Side-chain swaps in a minibinder against a bacterial phosphate-binding protein

The site on this bacterial phosphate ABC transporter substrate-binding protein posed a mixed chemical problem. Its helices and loops set methionines and aromatic rings among arginines, a lysine and small polar groups, so a binder had to cover greasy surface while accommodating positive charge. The starting design was a 64-residue minibinder that presented two helices to the site.

Target sequence: MFRYTLIVLLLLGARAAIAQDNIWVVANVSESSLAFTKADVRTLFMNNSYTQGMGLHPVAMAPGNRLRSIFNAKIITLPESRIQSYWAQMRFSGRMTPPKEFDTLEAMLAYISNNKGAVGYIPAETELPEHLTVIYESL

Starting binder sequence: DPEEEYERTMREFDRLFDENFALFKRGLALSGEEEIERVREEFRRRSDVLHEAMMAFLDAADKQ

Computed backbone of the complex, before any changes:
């Protein structure tokens, strides 16, 4: 019968979905079970005034980085040019600054690990230091 | 109606974004420190409105 064919197709489909680039948003915070919604994460990354009030500050990969493109597509949901133009405008105000940017995942993760209140993102399943908290999982 | 809300919030966000960008460009063209600071002060007030419009649009987009 074709029951095995359907099961194999479902497993292949599930495998393809698992192969999509899932993102963990991670924070250096004392709370071990702090969970944010997608909208909360978007606010953290697009509004410094809000995040400073919570003792949090976002960091990001540099433009052109693959991990950054995935994060922006899944969570921010604005094109890179719109995000950069938004931050150019906000920086002009003197009130808000864009997230600090890193060229490598290793540099970003090291910064988060060493700076209380830092919030960044990593591929899902990345080995994570024990003192960092996953606050949001894409997907 | 979620489709109307999405379209309404998209148009409002696009409008505010373009208006703020025009103000930003005018600020870049100024050479007087007092004039630049007046534009910055206006821009600070508008940035909160722009951010709220952005969040409303993106929340509506998530429902599509």
């Amino acid at each position: 019968m074709f029951r095995y064919t359907l099961i194999v197709l479902l497993l292949l489909g599930a495998r393809a979905a698992i192969a999509q680039d899932n993102i963990w948003v991670v924070a250096n915070v004392s709370e071990s079970s702090l969970a944010f919604t997608k909208a909360d994460v978007r606010t953290l990354f697009m509004n410094n005034s809000y995040t400073q009030g919570m003792g949090l500050h976002p960091v990001a990969m540099a433009p052109g980085n693959r991990l950054r493109s995935i994060f922006n597509a899944k969570i921010i949901t604005l094109p890179e040019s719109r995000i950069q133009s938004y931050w150019a405008q906000m920086r002009f105000s003197g009130r808000m600054t864009p997230p600090k940017e890193f060229d490598t995942l290793e540099a970003m993760l090291a910064y988060i690990s060493n700076n209380k209140g830092a919030v960044g993102y990593i591929p899902a399943e990345t080995e994570l230091p024990e003192h960092l908290t996953v606050i949001y999982e894409s997907l | 109606d979620p489709e109307e809300e999405y379209e309404r919030t998209m148009r409002e966000f696009d409008r505010l974004f373009d208006e703020n960008f025009a103000l930003f460009k005018r600020g870049l063209a100024l050479s007087g420190e007092e004039e630049i600071e007046r534009v910055r002060e206006e821009f600070r007030r508008r940035s909160d409105v722009l951010h709220e419009a952005m969040m409303a649009f993106l929340d509506a987009a998530d429902k599509q």

All structures and binding outcomes here were model predictions, and experiments might show otherwise. Each step swapped binder residues in the baseline, the best design up to that point, and was compared with it.

Step 1. F13→Y left the predicted likelihood of binding about the same. In the first helix, F13 had rested against target R82. The tyrosine hydrogen-bonded to that arginine and touched target L78, but binder F17, F21 and F43 lost contact with target Y86, Q89 and M90, respectively. Gains and losses may have cancelled, and the starting design remained the baseline.

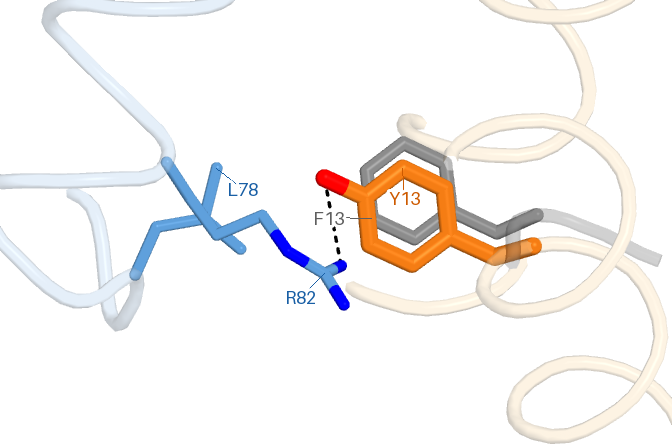
F13→Y beside target L78 and R82, with the old side chain in gray, the new one in orange and target residues in blue. Throughout, dashed lines are the polar contacts of just the one model drawn; the text counts only contacts that most of the models share.

Step 2. With M55→F, in the second helix, the design was more likely to bind, by the model. The methionine had lain against target R42 and T43, and the ring kept both while reaching M46 and N47. Binder H51 gave up its hydrogen bond to target N47 and settled against Y86 and M96, while binder M54 left target L78. The broad, rigid ring probably covered this partly nonpolar patch more fully than the flexible chain had. The swap entered the baseline.

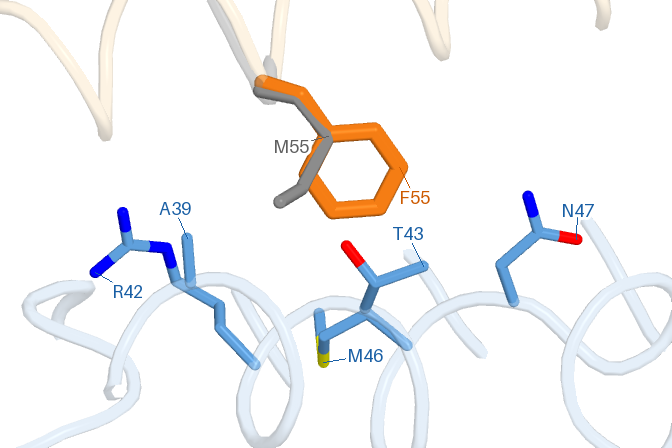
M55→F with target A39, R42, T43, M46 and N47.

Step 3. R44→Y made binding less likely in the model. From the second helix, the arginine had lain along target S93 and R95, hydrogen-bonding to the S93 backbone and, through its own backbone, to R95. Tyrosine kept only the packing against R95, which binder S47 now also touched. The lost bonds to this helix end and loop may have been the cost in this setting. The swap was not kept.

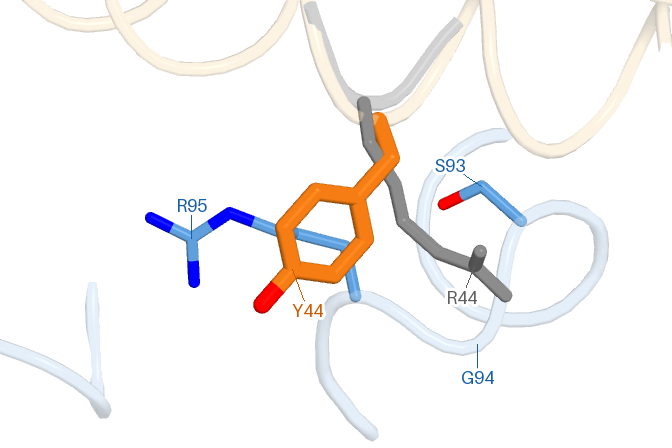
R44→Y with target S93, G94 and R95.

Step 4. The model rated F24→I/H51→F/D59→A less likely to bind. In the first helix, F24 had spanned target A88, Q89 and F92, and the smaller isoleucine lost A88. Binder H51 had hydrogen-bonded to target Y86; phenylalanine could not, and it lay instead against target M46 and N47, which binder F55 lost. Alanine removed the salt bridge from binder D59 to target R42. Any of these changes could have contributed, and all three swaps were dropped.

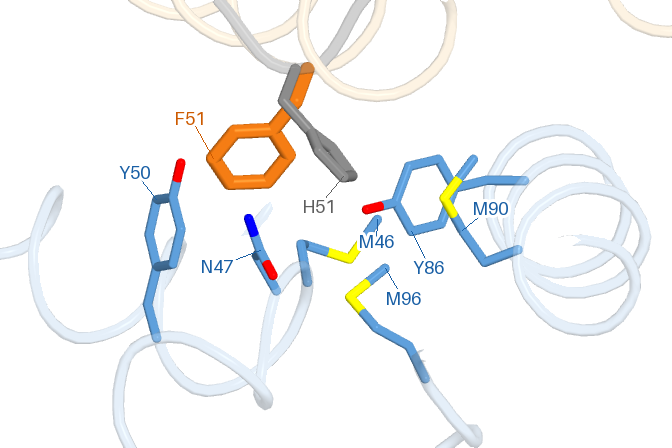
H51→F with target M46, N47, Y50, Y86, M90 and M96.

Step 5. F13→Y/F43→L/F57→E was far less likely to bind, by the model. In the second helix, F43 had covered target Q89, M90 and S93, whereas leucine touched F92, as binder L28 now did too. Binder F13 and F57 had only grazed the target, and their replacements made no lasting contact. Binder L58 also lost target L78. A new charge beside that leucine may have been unfavorable, but the swaps were not separated. The baseline stood.

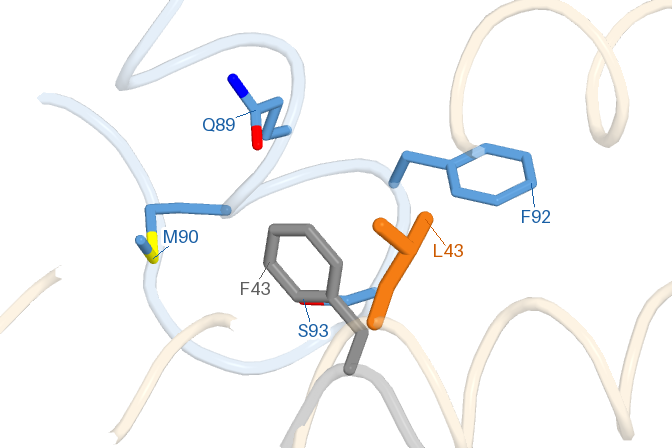
F43→L with target Q89, M90, F92 and S93.

Step 6. After N20→D/F43→L/R44→Y, the model judged the design far more likely to bind. Binder L43 again traded target Q89, M90 and S93 for F92 and was joined there by binder L28, giving the target ring aliphatic neighbors from both helices. Binder Y44 lacked the arginine's hydrogen bonds but lay along target G94 and R95. Position 20, in the first helix, only brushed target Q89 before and after, although its new negative charge may have suited the basic site.

The leucine had been part of a setback in step 5, and the tyrosine had been unfavorable alone in step 3. The gain therefore seemed to depend on the combination or on D20, and the contacts did not settle which. All three swaps were carried forward.

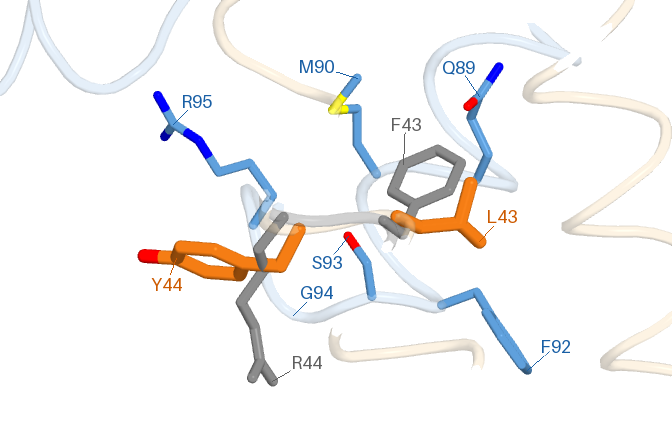
F43→L/R44→Y with target Q89, M90, F92, S93, G94 and R95.

Step 7. R40→M/M54→W/L58→Y, all in the second helix, left the design far less likely to bind in the model. Methionine stayed against target F92 but lost the arginine's hydrogen bond to its backbone and the contact with S93. Tryptophan added target L78 to the M46 and Y86 contacts of binder M54, while tyrosine left L78 and hydrogen-bonded to the target I76 backbone. Binder D18 gained a salt bridge to target R82, but binder F55 lost target M46 and binder D59 lost its bridge to R42. The two larger rings may have crowded their neighbors. None of the swaps was retained.

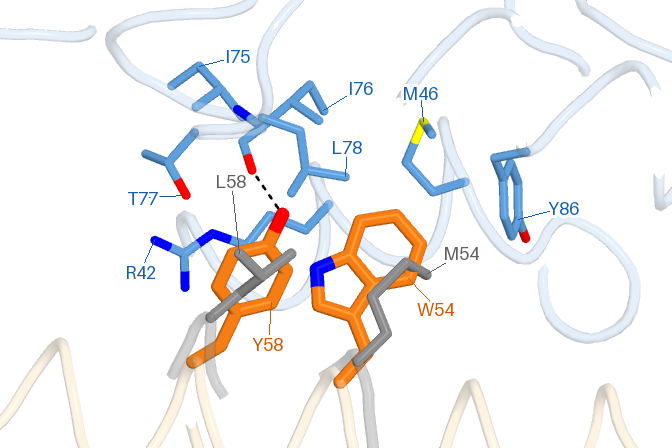
L58→Y/M54→W with target R42, M46, I76, L78 and Y86.

Step 8. Binding became less likely, by the model, with R40→W/H51→I/M54→I. Tryptophan touched only target F92, without the arginine's backbone hydrogen bond or S93 contact. Binder I51 stayed against target Y86 and M90 and added N47, but gave up the histidine's bond to Y86 and its contact with M96. Binder I54 kept target Y86 and lost M46, perhaps because a branched chain reaches less far than methionine. No single cause was isolated, and the baseline was unchanged.

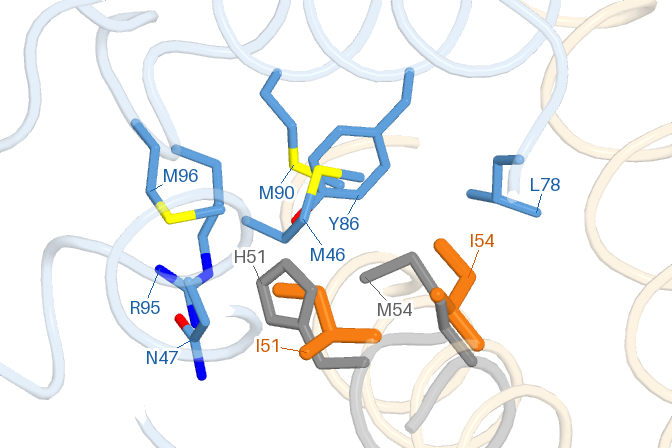
H51→I/M54→I with target M46, N47, L78, Y86, M90 and M96.

Step 9. M10→S made no appreciable difference to predicted binding. Neither side chain at this first-helix position held a lasting contact with the target, which probably explained the indifference. The baseline kept M10.

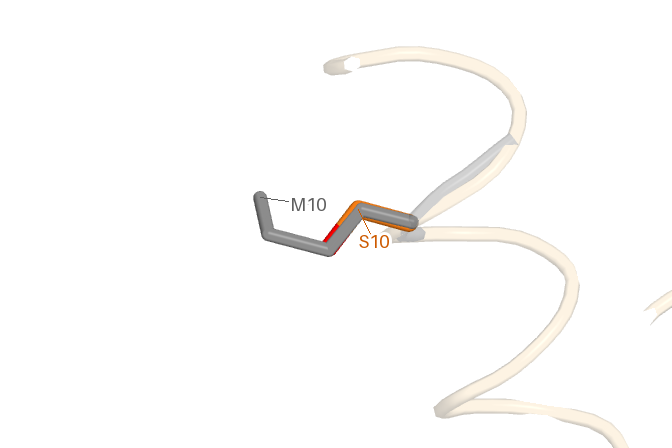
M10→S, with no target residue near enough to be drawn.

Step 10. D14→W/S47→D/L58→D was rated far less likely to bind. The model could not place the variant reliably, so only the old contacts offered clues. Binder D14 had formed a salt bridge with target R82, binder S47 had touched target M90 and hydrogen-bonded to R95, and binder L58 had rested on target R42 and L78. Removing a charge pair and putting carboxylates beside nonpolar side chains were both plausible costs. The variant was discarded.

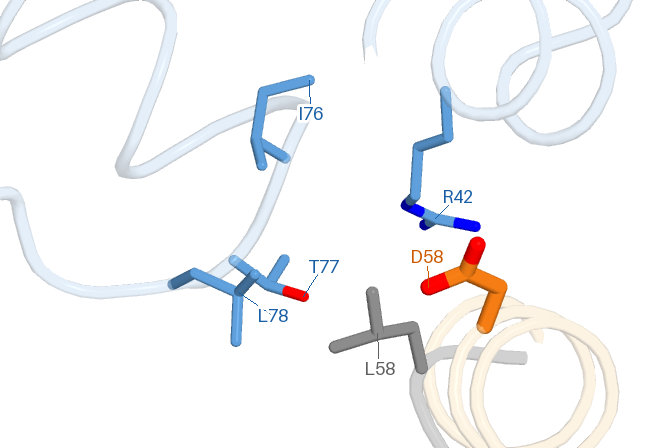
L58→D with target R42, I76, T77 and L78.

Step 11. With D20→E/F21→I/R40→K, the design was about as likely to bind as the baseline, by the model. The longer glutamate reached a hydrogen bond with target Q89, and isoleucine kept the first-helix contact of F21 with target S85. Lysine remained against target F92 and S93 without the arginine's backbone hydrogen bond, suggesting that this bond was dispensable or was offset. The swaps were not adopted.

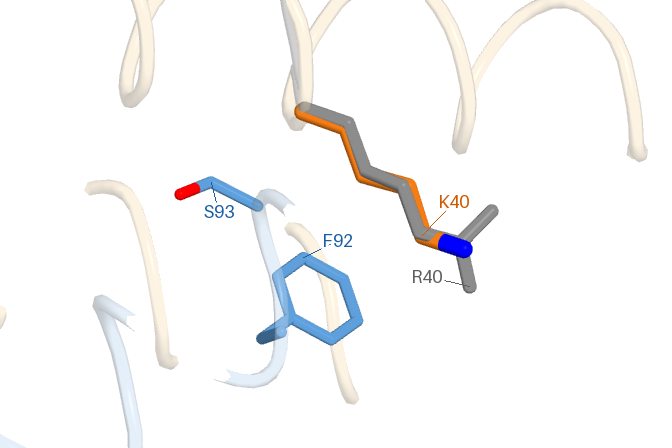
R40→K with target F92 and S93.

Step 12. F21→L also left predicted binding essentially level. The ring had rested on target S85, whereas leucine only skimmed S85 and Q89. Binder F13 shifted from target R82 to L78. Together with step 11, this suggested that position 21 did not need an aromatic ring. F21 stayed in the baseline.

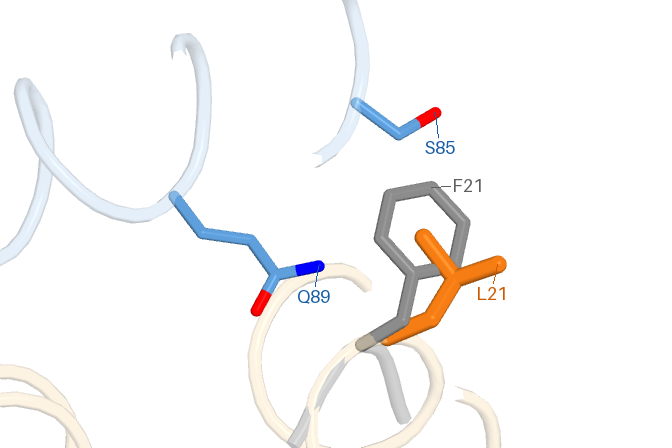
F21→L with target S85 and Q89.

Step 13. The model found D14→P/D20→P/L43→Y far less likely to bind. No dependable complex emerged. Binder D14 had paired with target R82, binder D20 had grazed target Q89, and binder L43 had sat against target F92. Proline lacks the amide hydrogen needed for helical bonding, so two of them may have distorted the first helix, and tyrosine may have been too bulky beside F92. The swaps were rejected.

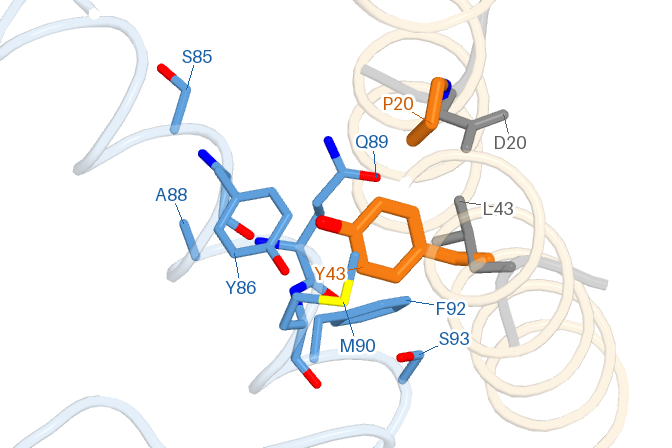
L43→Y/D20→P, laid onto the earlier design's pose, with target S85, Y86, Q89, M90 and F92.

Step 14. D20→S/V39→A/L50→R made the design far less likely to bind, by the model. Its position on the target was again uncertain. Binder D20 and V39 had made only glancing contact with target Q89 and F92, but L50, in the binder's second helix, had leaned on target Y86. Arginine there, combined with the loss of an aspartate, may have added unwelcome positive charge facing a basic site. The baseline was retained.

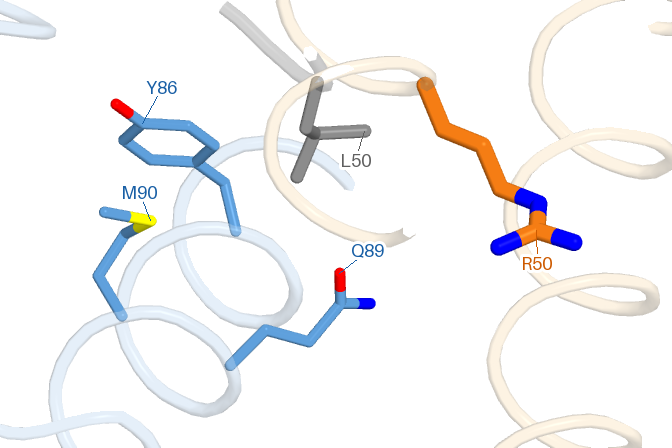
L50→R with target Y86, Q89 and M90.

Step 15. For F24→P/R40→T/D59→T, modelled binding was far less likely. The new contacts could not be read because no trustworthy arrangement was found. The swaps removed the ring over target A88, Q89 and F92, the long chain against target F92 and S93, and a salt bridge to target R42. Proline may also have bent the first helix. Nothing was carried forward.

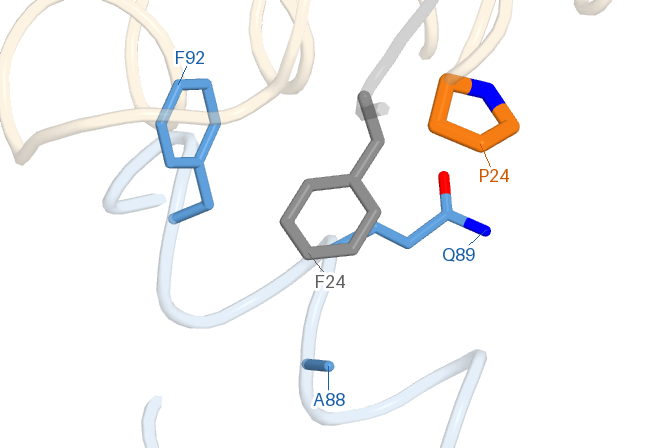
F24→P, laid onto the earlier design's pose, with target A88, Q89 and F92.

Step 16. F24→Y/R40→K/H51→I was more likely to bind, by the model. Tyrosine preserved the ring's contacts with target A88, Q89 and F92, and lysine stayed along target F92 and S93 without the backbone hydrogen bond. Isoleucine kept target Y86 and M90 but lost the histidine's bond to Y86 and its contact with M96. A nonpolar chain may have suited those neighbors, although the same swap had been part of the decline in step 8, and no new contact explained the gain. All three swaps joined the baseline.

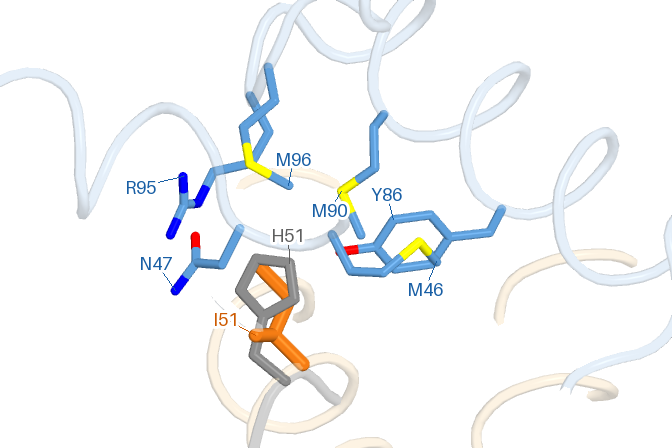
H51→I with target M46, N47, Y86, M90, R95 and M96.

The design from step 16 was the best overall. It carried N20→D/F24→Y/R40→K/F43→L/R44→Y/H51→I/M55→F, had a confidently modelled interface, and was predicted to be far more likely to bind than the starting design.

Final binder sequence: DPEEEYERTMREFDRLFDEDFALYKRGLALSGEEEIERVKEELYRRSDVLIEAMFAFLDAADKQ

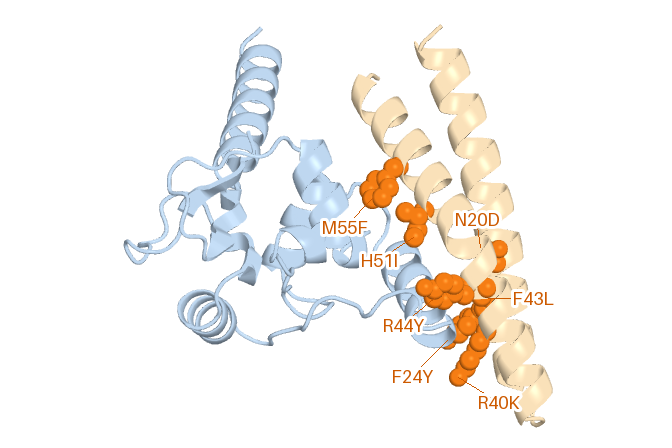
The final complex, with the target in pale blue, the binder in pale orange and side chains that differ from the start as orange spheres.

The predictions favored a largely nonpolar binder face with acidic partners for the target's positive charges. The clearest single preference was phenylalanine at binder position 55, over target R42, T43, M46 and N47. Binder I51, M54 and L58 continued this surface across target M90, Y86, M46 and L78, and binder F17 covered target R82, S85 and Y86. Around target F92, the favored arrangement was a ring at binder position 24, aliphatic chains at 28, 36 and 43, and a long basic chain at 40. Binder Y44, along the target's G94 and R95 loop, was favored only in combination.

Binder D14 paired with target R82, D48 with R95, D59 with R42, and D62 with K38 and R42, though none of these acids was tested alone. Binder positions 10, 13 and 21 tolerated the single swaps tried. With the caveat that each was seen only alongside other swaps, the predictions disfavored prolines within the first helix, charges at binder positions 50, 57 and 58, large rings at 54 and 58 together, and removal of the acids at 14 and 59.